# Fitting a nanobody to a thioredoxin-like protein

A surface that mixes charged and oily groups poses a chemical problem: a binder must cover the nonpolar parts while compensating any charges it takes out of water. The target here, a thioredoxin-like fold domain-containing protein from a Thermoprotei archaeon, offers such a site. Its helices carry glutamate, lysine and arginine among tyrosines and aliphatic side chains, next to a basic loop.

Target sequence: MHVLEIILPYDVDPELEEKYRRLKYMVKAEVKVVTVNYSTFKEYLEYIKEMYGGRRLVEYIYVDAEDLPVFILDGQVIVEGNYPEVYELLELLRYYGIRTRRKRQYVF

Starting nanobody: QVQLQESGGGLVQPGGSLRLSCAASGSIVSDYYTGWYRQPPGKQREWVATILPDGETDYADSVKGRFAISRDNAKNTVYLQMNDLKPEDTAVYYCNAFGVPEDSWGQGTQVTVSS

This is the structural model for those sequences.
């Protein structure tokens, strides 16, 4: 199963955070959204690398706290430093082979 | 265009039960997602449960096994059955309609769990 991890600064707009959390209803992937403060970001990233250690893609995660937000698909950074619209993120996930769960009439 | 009206909150002792209602108008409740959220005193609003258009349900870990979300399409109403209530469940509970162009929120109903 594919895993999308979304790392947000803890002071992110709550409405935007919620929109990303709702992606779990739209895609065939496990979606994890975590808010971090900038002082603990690197500790969380090391935790992710240990969780996916031994997988080739995880070994290329090189981001700093200034690069938040970060979107990581199966250990590969696919977005950093900006907040994509949900439709843009869905198109990007489809490019990586992630299937949607719903007909297009359910728009977020 | 979806209008939501919560009811069913109140004061209850630990271990007790309450059922919250979210009556909807302006749209058919099975055409969108309905979520329950809560805001504990002094904390940010947090997600509790969601019911999907197809009837599938999803819950926050902290309420799994104690809370049940359900829907009555004939009454255009979504419910949150809350059992085995604990003091940490004390919050203002909100229902929310999403999966439509504009999210709609109810005004909230207070749940207080106190001995």
């Amino acid at each position: 199963m594919h895993v999308l991890e979304i790392i947000l600064p803890y002071d992110v707009d709550p409405e935007l955070e919620e929109k990303y959390r709702r992606l779990k209803y739209m895609v065939k992937a496990e979606v994890k959204v975590v808010t971090v403060n900038y002082s603990t970001f690197k500790e969380y990233l090391e935790y992710i690398k240990e969780m996916y250690g031994g997988r080739r893609l995880v070994e290329y995660i090189y981001v700093d706290a200034e690069d938040l937000p970060v979107f990581i698909l199966d250990g590969q950074v696919i977005v950093e430093g900006n907040y994509p619209e949900v439709y843009e993120l869905l198109e990007l996930l489809r490019y990586y082979g992630i299937r949607t769960r719903r007909k297009r009439q359910y728009v977020f | 265009q979806v209008q939501l009206q919560e009811s069913g909150g109140g004061l209850v002792q630990p271990g007790g039960s309450l059922r919250l209602s979210c009556a909807a108008s302006g749209s058919i409740v099975s055409d969108y997602y309905t979520g329950w959220y809560r805001q504990p005193p002094g904390k940010q609003r947090e997600w509790v449960a969601t019911i999907l258009p197809d009837g599938e349900t999803d819950y926050a870990d902290s309420v799994k096994g104690r809370f049940a979300i359900s829907r009555d399409n004939a009454k255009n109403t979504v419910y949150l059955q809350m059992n085995d209530l604990k003091p940490e469940d004390t919050a203002v509970y909100y229902c929310n309609a999403f999966g439509v162009p504009e999210d709609s929120w109810g005004q909230g109903t207070q749940v207080t769990v106190s001995s």

All structures and binding outcomes here are computational predictions, and none comes from an assay. Numbering is sequential along each chain and follows no antibody scheme. Mutations are always in the nanobody, whose binding loops are CDR1, CDR2 and CDR3. Each candidate is built on the running best, initially the starting design, and compared with it.

## CDR2, CDR3 and the interface margins

Candidate 1. What happens with valine in place of Thr34 in CDR1 and leucine in place of Asp54 in CDR2? Neither original residue touches the target consistently.

Result: The candidate ranks worse and is set aside. It has no reliable modelled pose, and the contacts do not explain the loss.

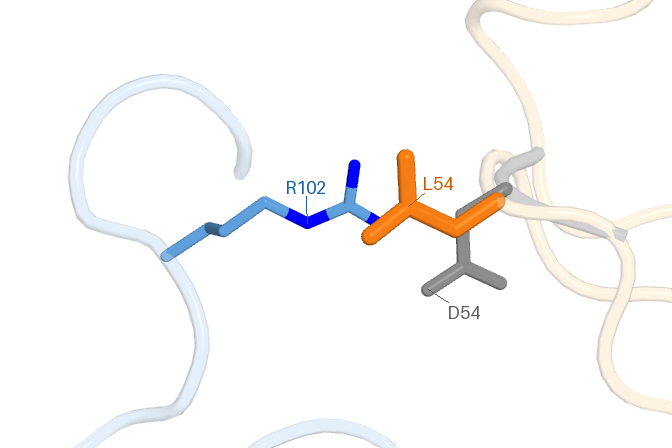
Leucine (orange) in place of Asp54 (gray), with target Arg102 (blue). Throughout, dashed lines are the polar contacts of just the one model drawn; the text counts only contacts that most of the models share.

Candidate 2. What about histidine in place of Pro53 in CDR2 and alanine in place of Gly99 in CDR3? Pro53 has no steady partner, while Gly99 grazes target Val107 and Phe108.

Result: This pair comes out far behind in the prediction, with no dependable placement. Proline and glycine both influence backbone shape, so either mutation might disturb a loop.

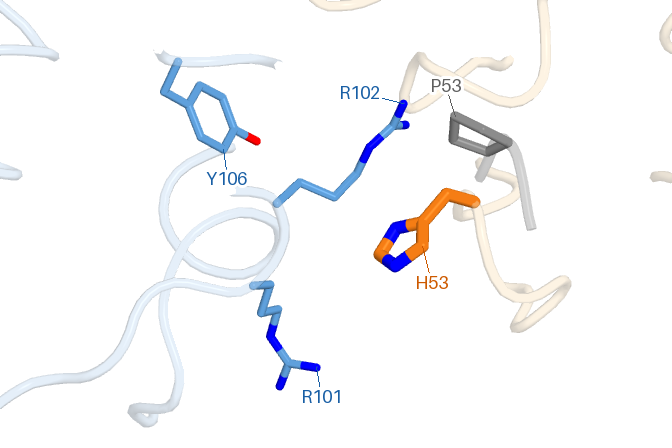
Histidine in place of Pro53, with target Arg101, Arg102 and Tyr106.

Candidate 3. How does CDR3 respond to tyrosine in place of Phe98 and asparagine in place of Gly99? Phe98 lies against target Arg22, Tyr25 and Phe108, while Gly99 skims the end of the target chain.

Result: The change is computed to be strongly unfavorable, and the pose is uncertain. Tyrosine's added hydroxyl may be costly to bury, though asparagine could also contribute.

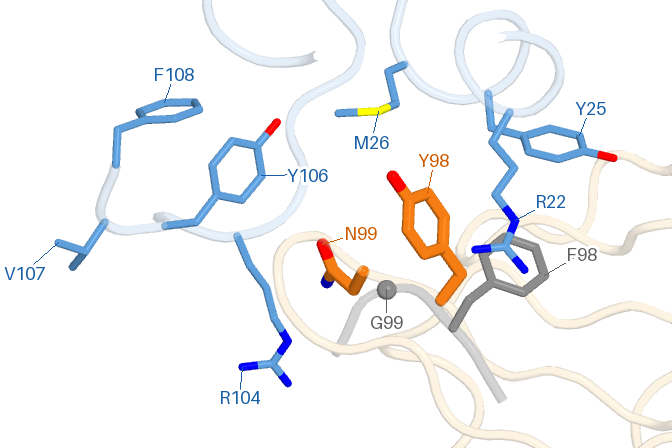
Tyrosine in place of Phe98 and asparagine in place of Gly99, with target residues including Arg22, Tyr25, Val107 and Phe108.

Candidate 4. What if tyrosine in place of Phe98 comes with arginine in place of Leu52 in CDR2? Both original side chains rest against target Tyr25.

Result: The candidate ranks far worse, without a trustworthy pose, so the starting design remains the running best. Adding a charge and a hydroxyl plausibly spoils nonpolar packing around that target ring.

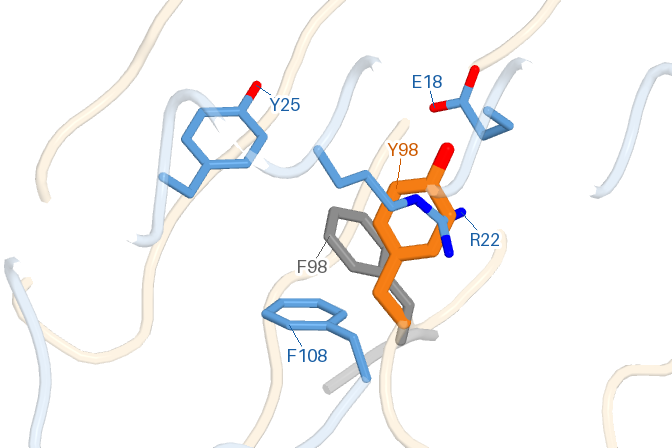
Tyrosine in place of Phe98, overlaid on the earlier design's pose, with target Glu18, Arg22, Tyr25 and Phe108.

Candidate 5. What follows from leucine in place of Asp54 and tyrosine in place of Pro101 in CDR3? Neither original residue has a lasting target contact.

Result: The pair comes out ahead in the prediction, and both mutations enter the running best. Tyr101 packs against target Tyr87, and Leu54 brushes target Arg104. The pose shifts, bringing binder Tyr33 and Phe98 onto target Met26, and binder Val100 onto target Tyr87. The broader nonpolar contact probably helps, although neither mutation is tested alone.

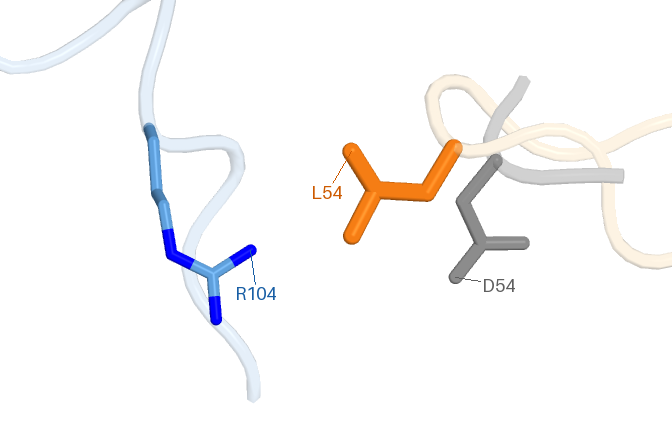
Leucine in place of Asp54, with target Arg104.

## The helical face around target Arg22 and Tyr25

Candidate 6. How does CDR3 fare with glutamine in place of Asn96 and leucine in place of Asp103? Both original residues engage target Arg22, Asn96 through a hydrogen bond and Asp103 through a salt bridge.

Result: It ranks far worse, and no reliable pose emerges. Leucine cannot pair with arginine's charge, and the longer glutamine may misplace the hydrogen bond.

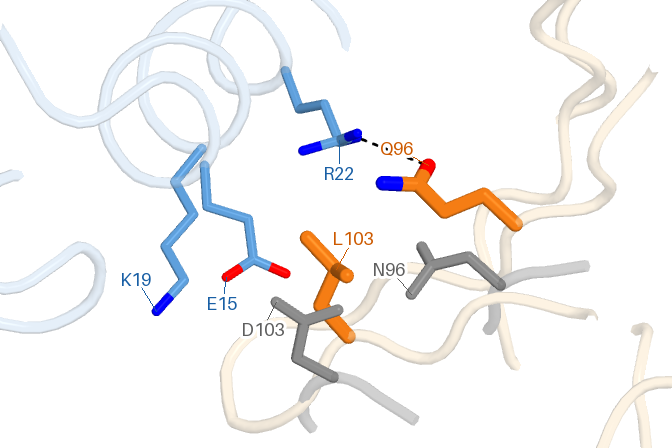
Leucine in place of Asp103 and glutamine in place of Asn96, with target Glu15, Lys19 and Arg22.

Candidate 7. What about alanine in place of Val100 and serine in place of Asp103? Val100 sits against target Tyr87 and Leu90, while Asp103 pairs with target Arg22.

Result: The combination is computed to be unfavorable and is dropped. Ala100 packs against target Tyr87, and their backbones form a hydrogen bond, but Ser103 scarcely reaches target Arg22. The lost salt bridge likely outweighs any gain.

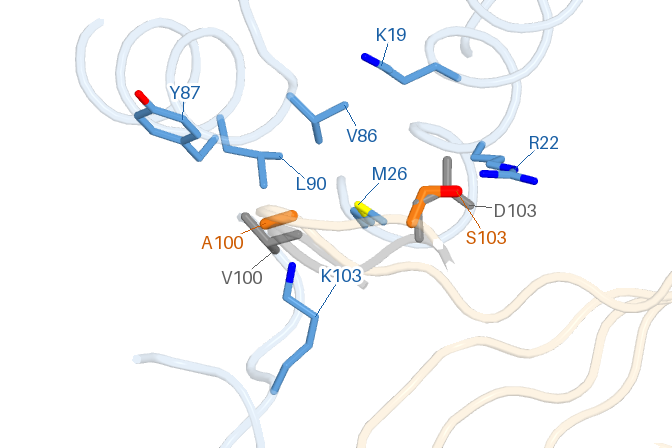
Alanine in place of Val100 and serine in place of Asp103, with target residues including Arg22, Tyr87 and Leu90.

Candidate 8. What comes of methionine in place of Thr50 in CDR2 and glutamine in place of Asp103? Thr50 touches and hydrogen-bonds to target Tyr25, and Asp103 makes its salt bridge to target Arg22.

Result: The candidate comes out behind in the prediction, its placement unresolved. Methionine lacks threonine's hydroxyl and glutamine lacks aspartate's charge, so either polar link could suffer.

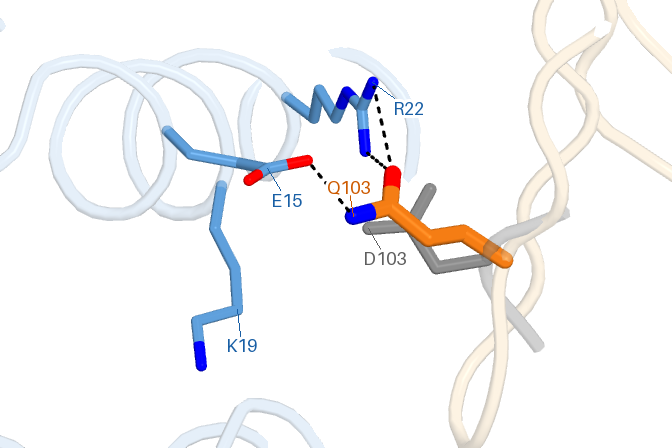
Glutamine in place of Asp103, with target Glu15, Lys19 and Arg22.

Candidate 9. What happens with arginine in place of Tyr33 in CDR1 and serine in place of Phe98? Both rings cover target Tyr25 and Met26, and Phe98 also meets target Arg22.

Result: These mutations are computed to be highly unfavorable and yield no credible pose. Removing both rings probably strips much of the packing from the middle of the interface.

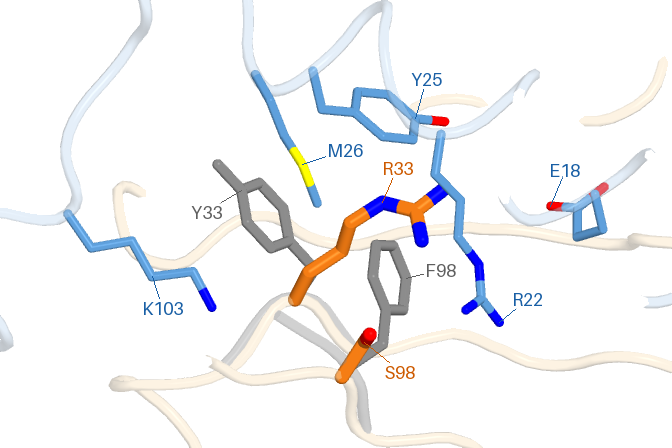
Arginine in place of Tyr33 and serine in place of Phe98, overlaid on the earlier design's pose, with target residues including Arg22, Tyr25 and Met26.

Candidate 10. How does CDR2 take lysine in place of Leu54 and asparagine in place of Asp58? Leu54 grazes target Arg104. Asp58 forms a salt bridge with target Lys24 and both touches and hydrogen-bonds to target Tyr25.

Result: The design falls far behind in the prediction and cannot be placed reliably. Asparagine removes the charge facing target Lys24, and the added lysine may be repelled by the basic loop.

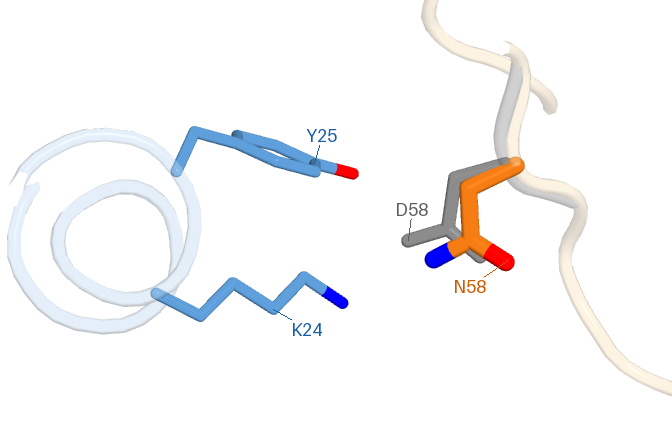
Asparagine in place of Asp58, overlaid on the earlier design's pose, with target Lys24 and Tyr25.

Candidate 11. What about arginine in place of Asp31 in CDR1 and tryptophan in place of Phe98? Asp31 lightly touches target Gln105 and Tyr106, while Phe98 contacts target Arg22, Tyr25 and Met26.

Result: This candidate ranks worse. Trp98 keeps the same partners, and Arg31 only brushes target Val107, so the contacts offer no clear explanation. Extra ring bulk or positive charge near the basic loop could be responsible.

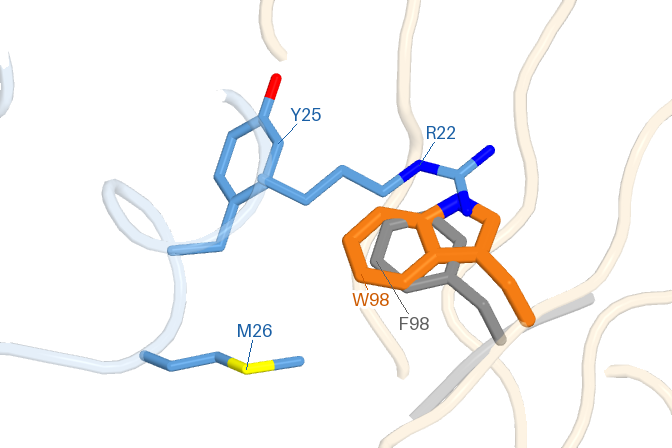
Tryptophan in place of Phe98, with target Arg22, Tyr25 and Met26.

## Around target Met26, Tyr87 and the basic loop

Candidate 12. What if arginine in place of Tyr33 accompanies leucine in place of Val100? Tyr33 rests on target Tyr25 and Met26, and Val100 on target Tyr87 and Leu90.

Result: The pair ranks far worse, with no dependable pose, leaving candidate 5 as the running best. Arginine may be a poor substitute for a ring on this nonpolar patch, and leucine may crowd its neighbors.

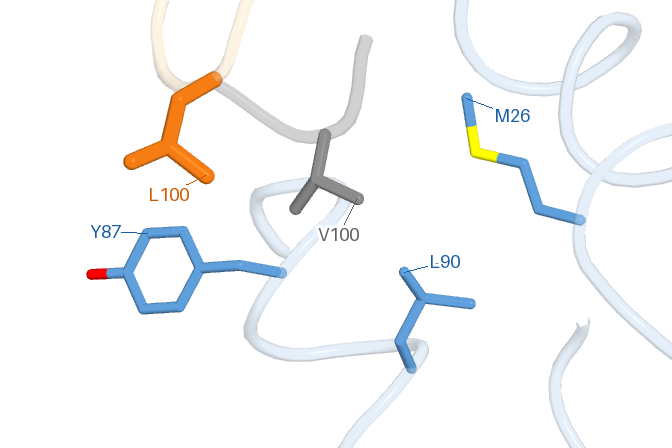
Leucine in place of Val100, overlaid on the earlier design's pose, with target Met26, Tyr87 and Leu90.

Candidate 13. What follows from valine in place of Thr34 and aspartate in place of Gly99? Thr34 has no steady target partner, and Gly99 just reaches target Met26.

Result: The change is computed to be favorable, and both mutations are carried forward. Val34 makes no steady contact, while Asp99 grazes target Met26 and Lys103. Binder Val100 gains packing against target Met26, as does binder Asp103 against target Lys19. Negative charge near the basic loop may help, but an indirect effect of valine cannot be excluded.

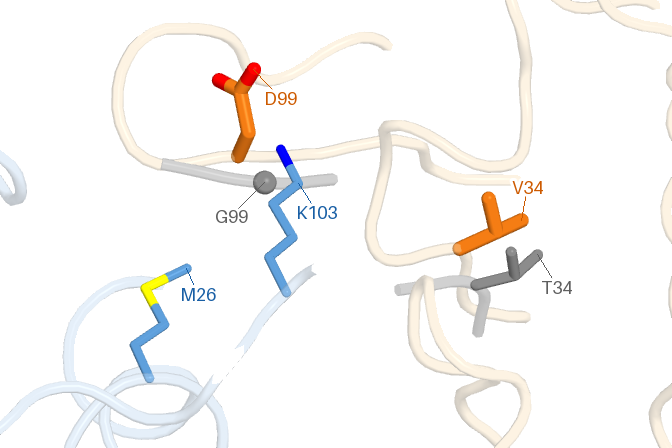
Aspartate in place of Gly99 and valine in place of Thr34, with target Met26 and Lys103.

Candidate 14. How do serine in place of Asp31 and leucine in place of Phe98 fare? Asp31 now has a backbone hydrogen bond with target Lys103, and Phe98 lies against target Arg22, Tyr25 and Met26.

Result: They come out far behind in the prediction, and the pose is uncertain. Leucine is nonpolar but may not reproduce the fit of a flat ring, while serine removes a negative charge beside the basic loop.

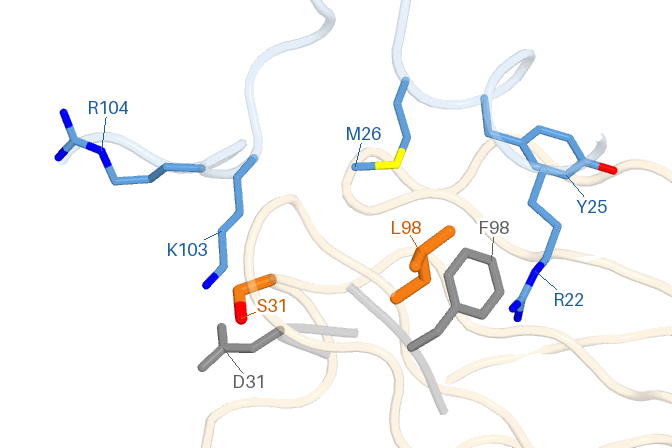
Leucine in place of Phe98 and serine in place of Asp31, with target Arg22, Tyr25, Met26, Lys103 and Arg104.

Candidate 15. What happens with serine in place of Asn96 and alanine in place of Val100? Asn96 hydrogen-bonds to target Arg22, and Val100 now contacts target Met26, Val86 and Leu90.

Result: The candidate ranks better and becomes the running best. Ser96 keeps the bond to target Arg22, and Ala100 packs against target Tyr87 with a hydrogen bond between their backbones, although binder Phe98 loses its packing with target Tyr25. Smaller side chains may let CDR3 settle closer. The same alanine appears in candidate 7, which suggests that the loss there comes from replacing Asp103, though the designs also differ elsewhere.

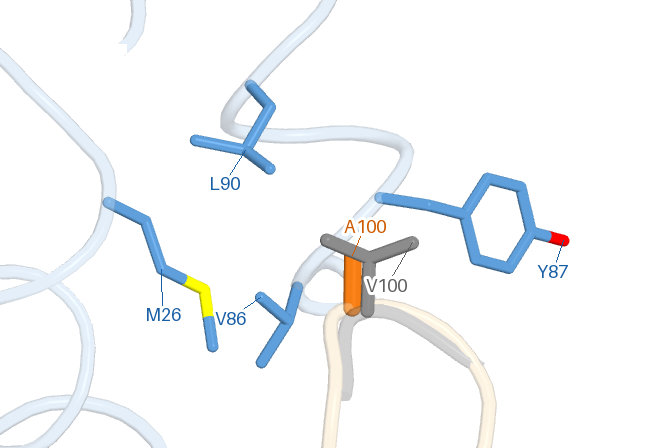
Alanine in place of Val100, with target Met26, Val86, Tyr87 and Leu90.

Candidate 16. What comes of glycine in place of Asp58 and tyrosine in place of Phe98? Asp58 engages target Lys24 and Tyr25, while Phe98 rests on target Arg22 and Met26.

Result: This pair is computed to be strongly unfavorable, gives no reliable pose and is dropped. Glycine cannot supply the salt bridge, and the tyrosine hydroxyl may again be hard to accommodate.

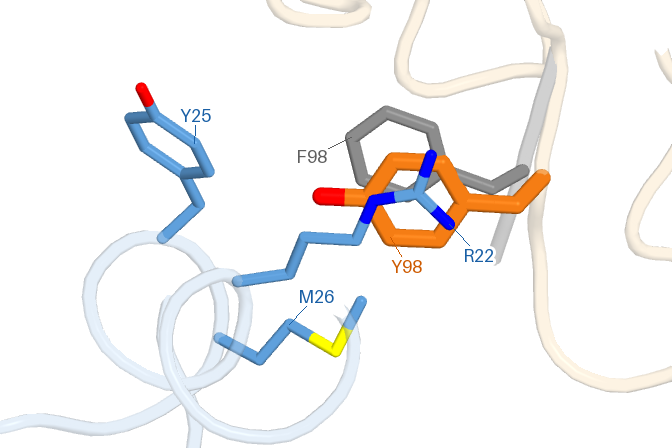
Tyrosine in place of Phe98, overlaid on the earlier design's pose, with target Arg22, Tyr25 and Met26.

## The whole interface

The best design overall is candidate 15, which ranks far better than the start and has an interface predicted with moderate confidence. It carries valine in place of Thr34, leucine in place of Asp54, serine in place of Asn96, aspartate in place of Gly99, alanine in place of Val100 and tyrosine in place of Pro101. The first two rank worse together in candidate 1, so a pair's outcome need not hold for its members in other settings.

Final sequence: QVQLQESGGGLVQPGGSLRLSCAASGSIVSDYYVGWYRQPPGKQREWVATILPLGETDYADSVKGRFAISRDNAKNTVYLQMNDLKPEDTAVYYCSAFDAYEDSWGQGTQVTVSS

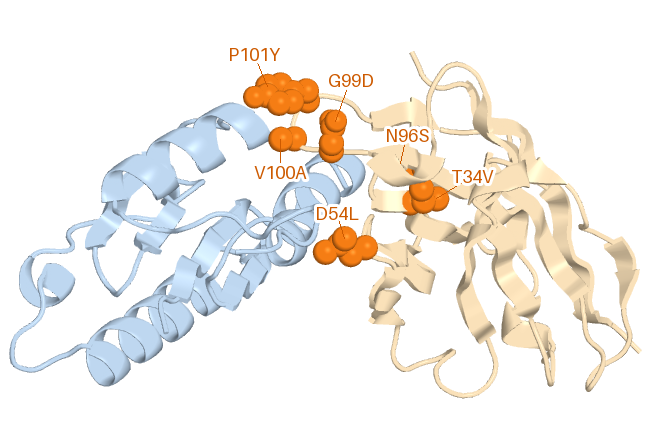
The final complex, with the target pale blue, the binder pale orange and side chains that differ from the start as orange spheres.

The predictions favor a nonpolar center surrounded by complementary charges. In the center, binder Tyr33, Leu52 and Phe98 together cover target Tyr25, Met26 and Arg22, and binder Thr50 hydrogen-bonds to target Tyr25. Around them, binder Asp58 pairs with target Lys24, binder Asp103 with target Arg22, and framework Arg45 with target Glu15. Target Arg22 also hydrogen-bonds to the binder's small, polar Ser96 and to framework Tyr37, which reaches target Glu18 as well.

At the edges, the predictions favor a small residue at binder position 100 and an aromatic one at 101, both against target Tyr87. Along the basic loop, binder Asp31 forms a salt bridge with target Arg104, binder Pro53 and Leu54 supply packing, and an acid at position 99 may add attraction.

The predictions disfavor candidates that remove the acid at binder position 31, 58 or 103, put a positive charge at 31, 33, 52 or 54, or replace Phe98, even with another aromatic residue. Because every mutation comes paired with another, these preferences for individual positions remain inferences.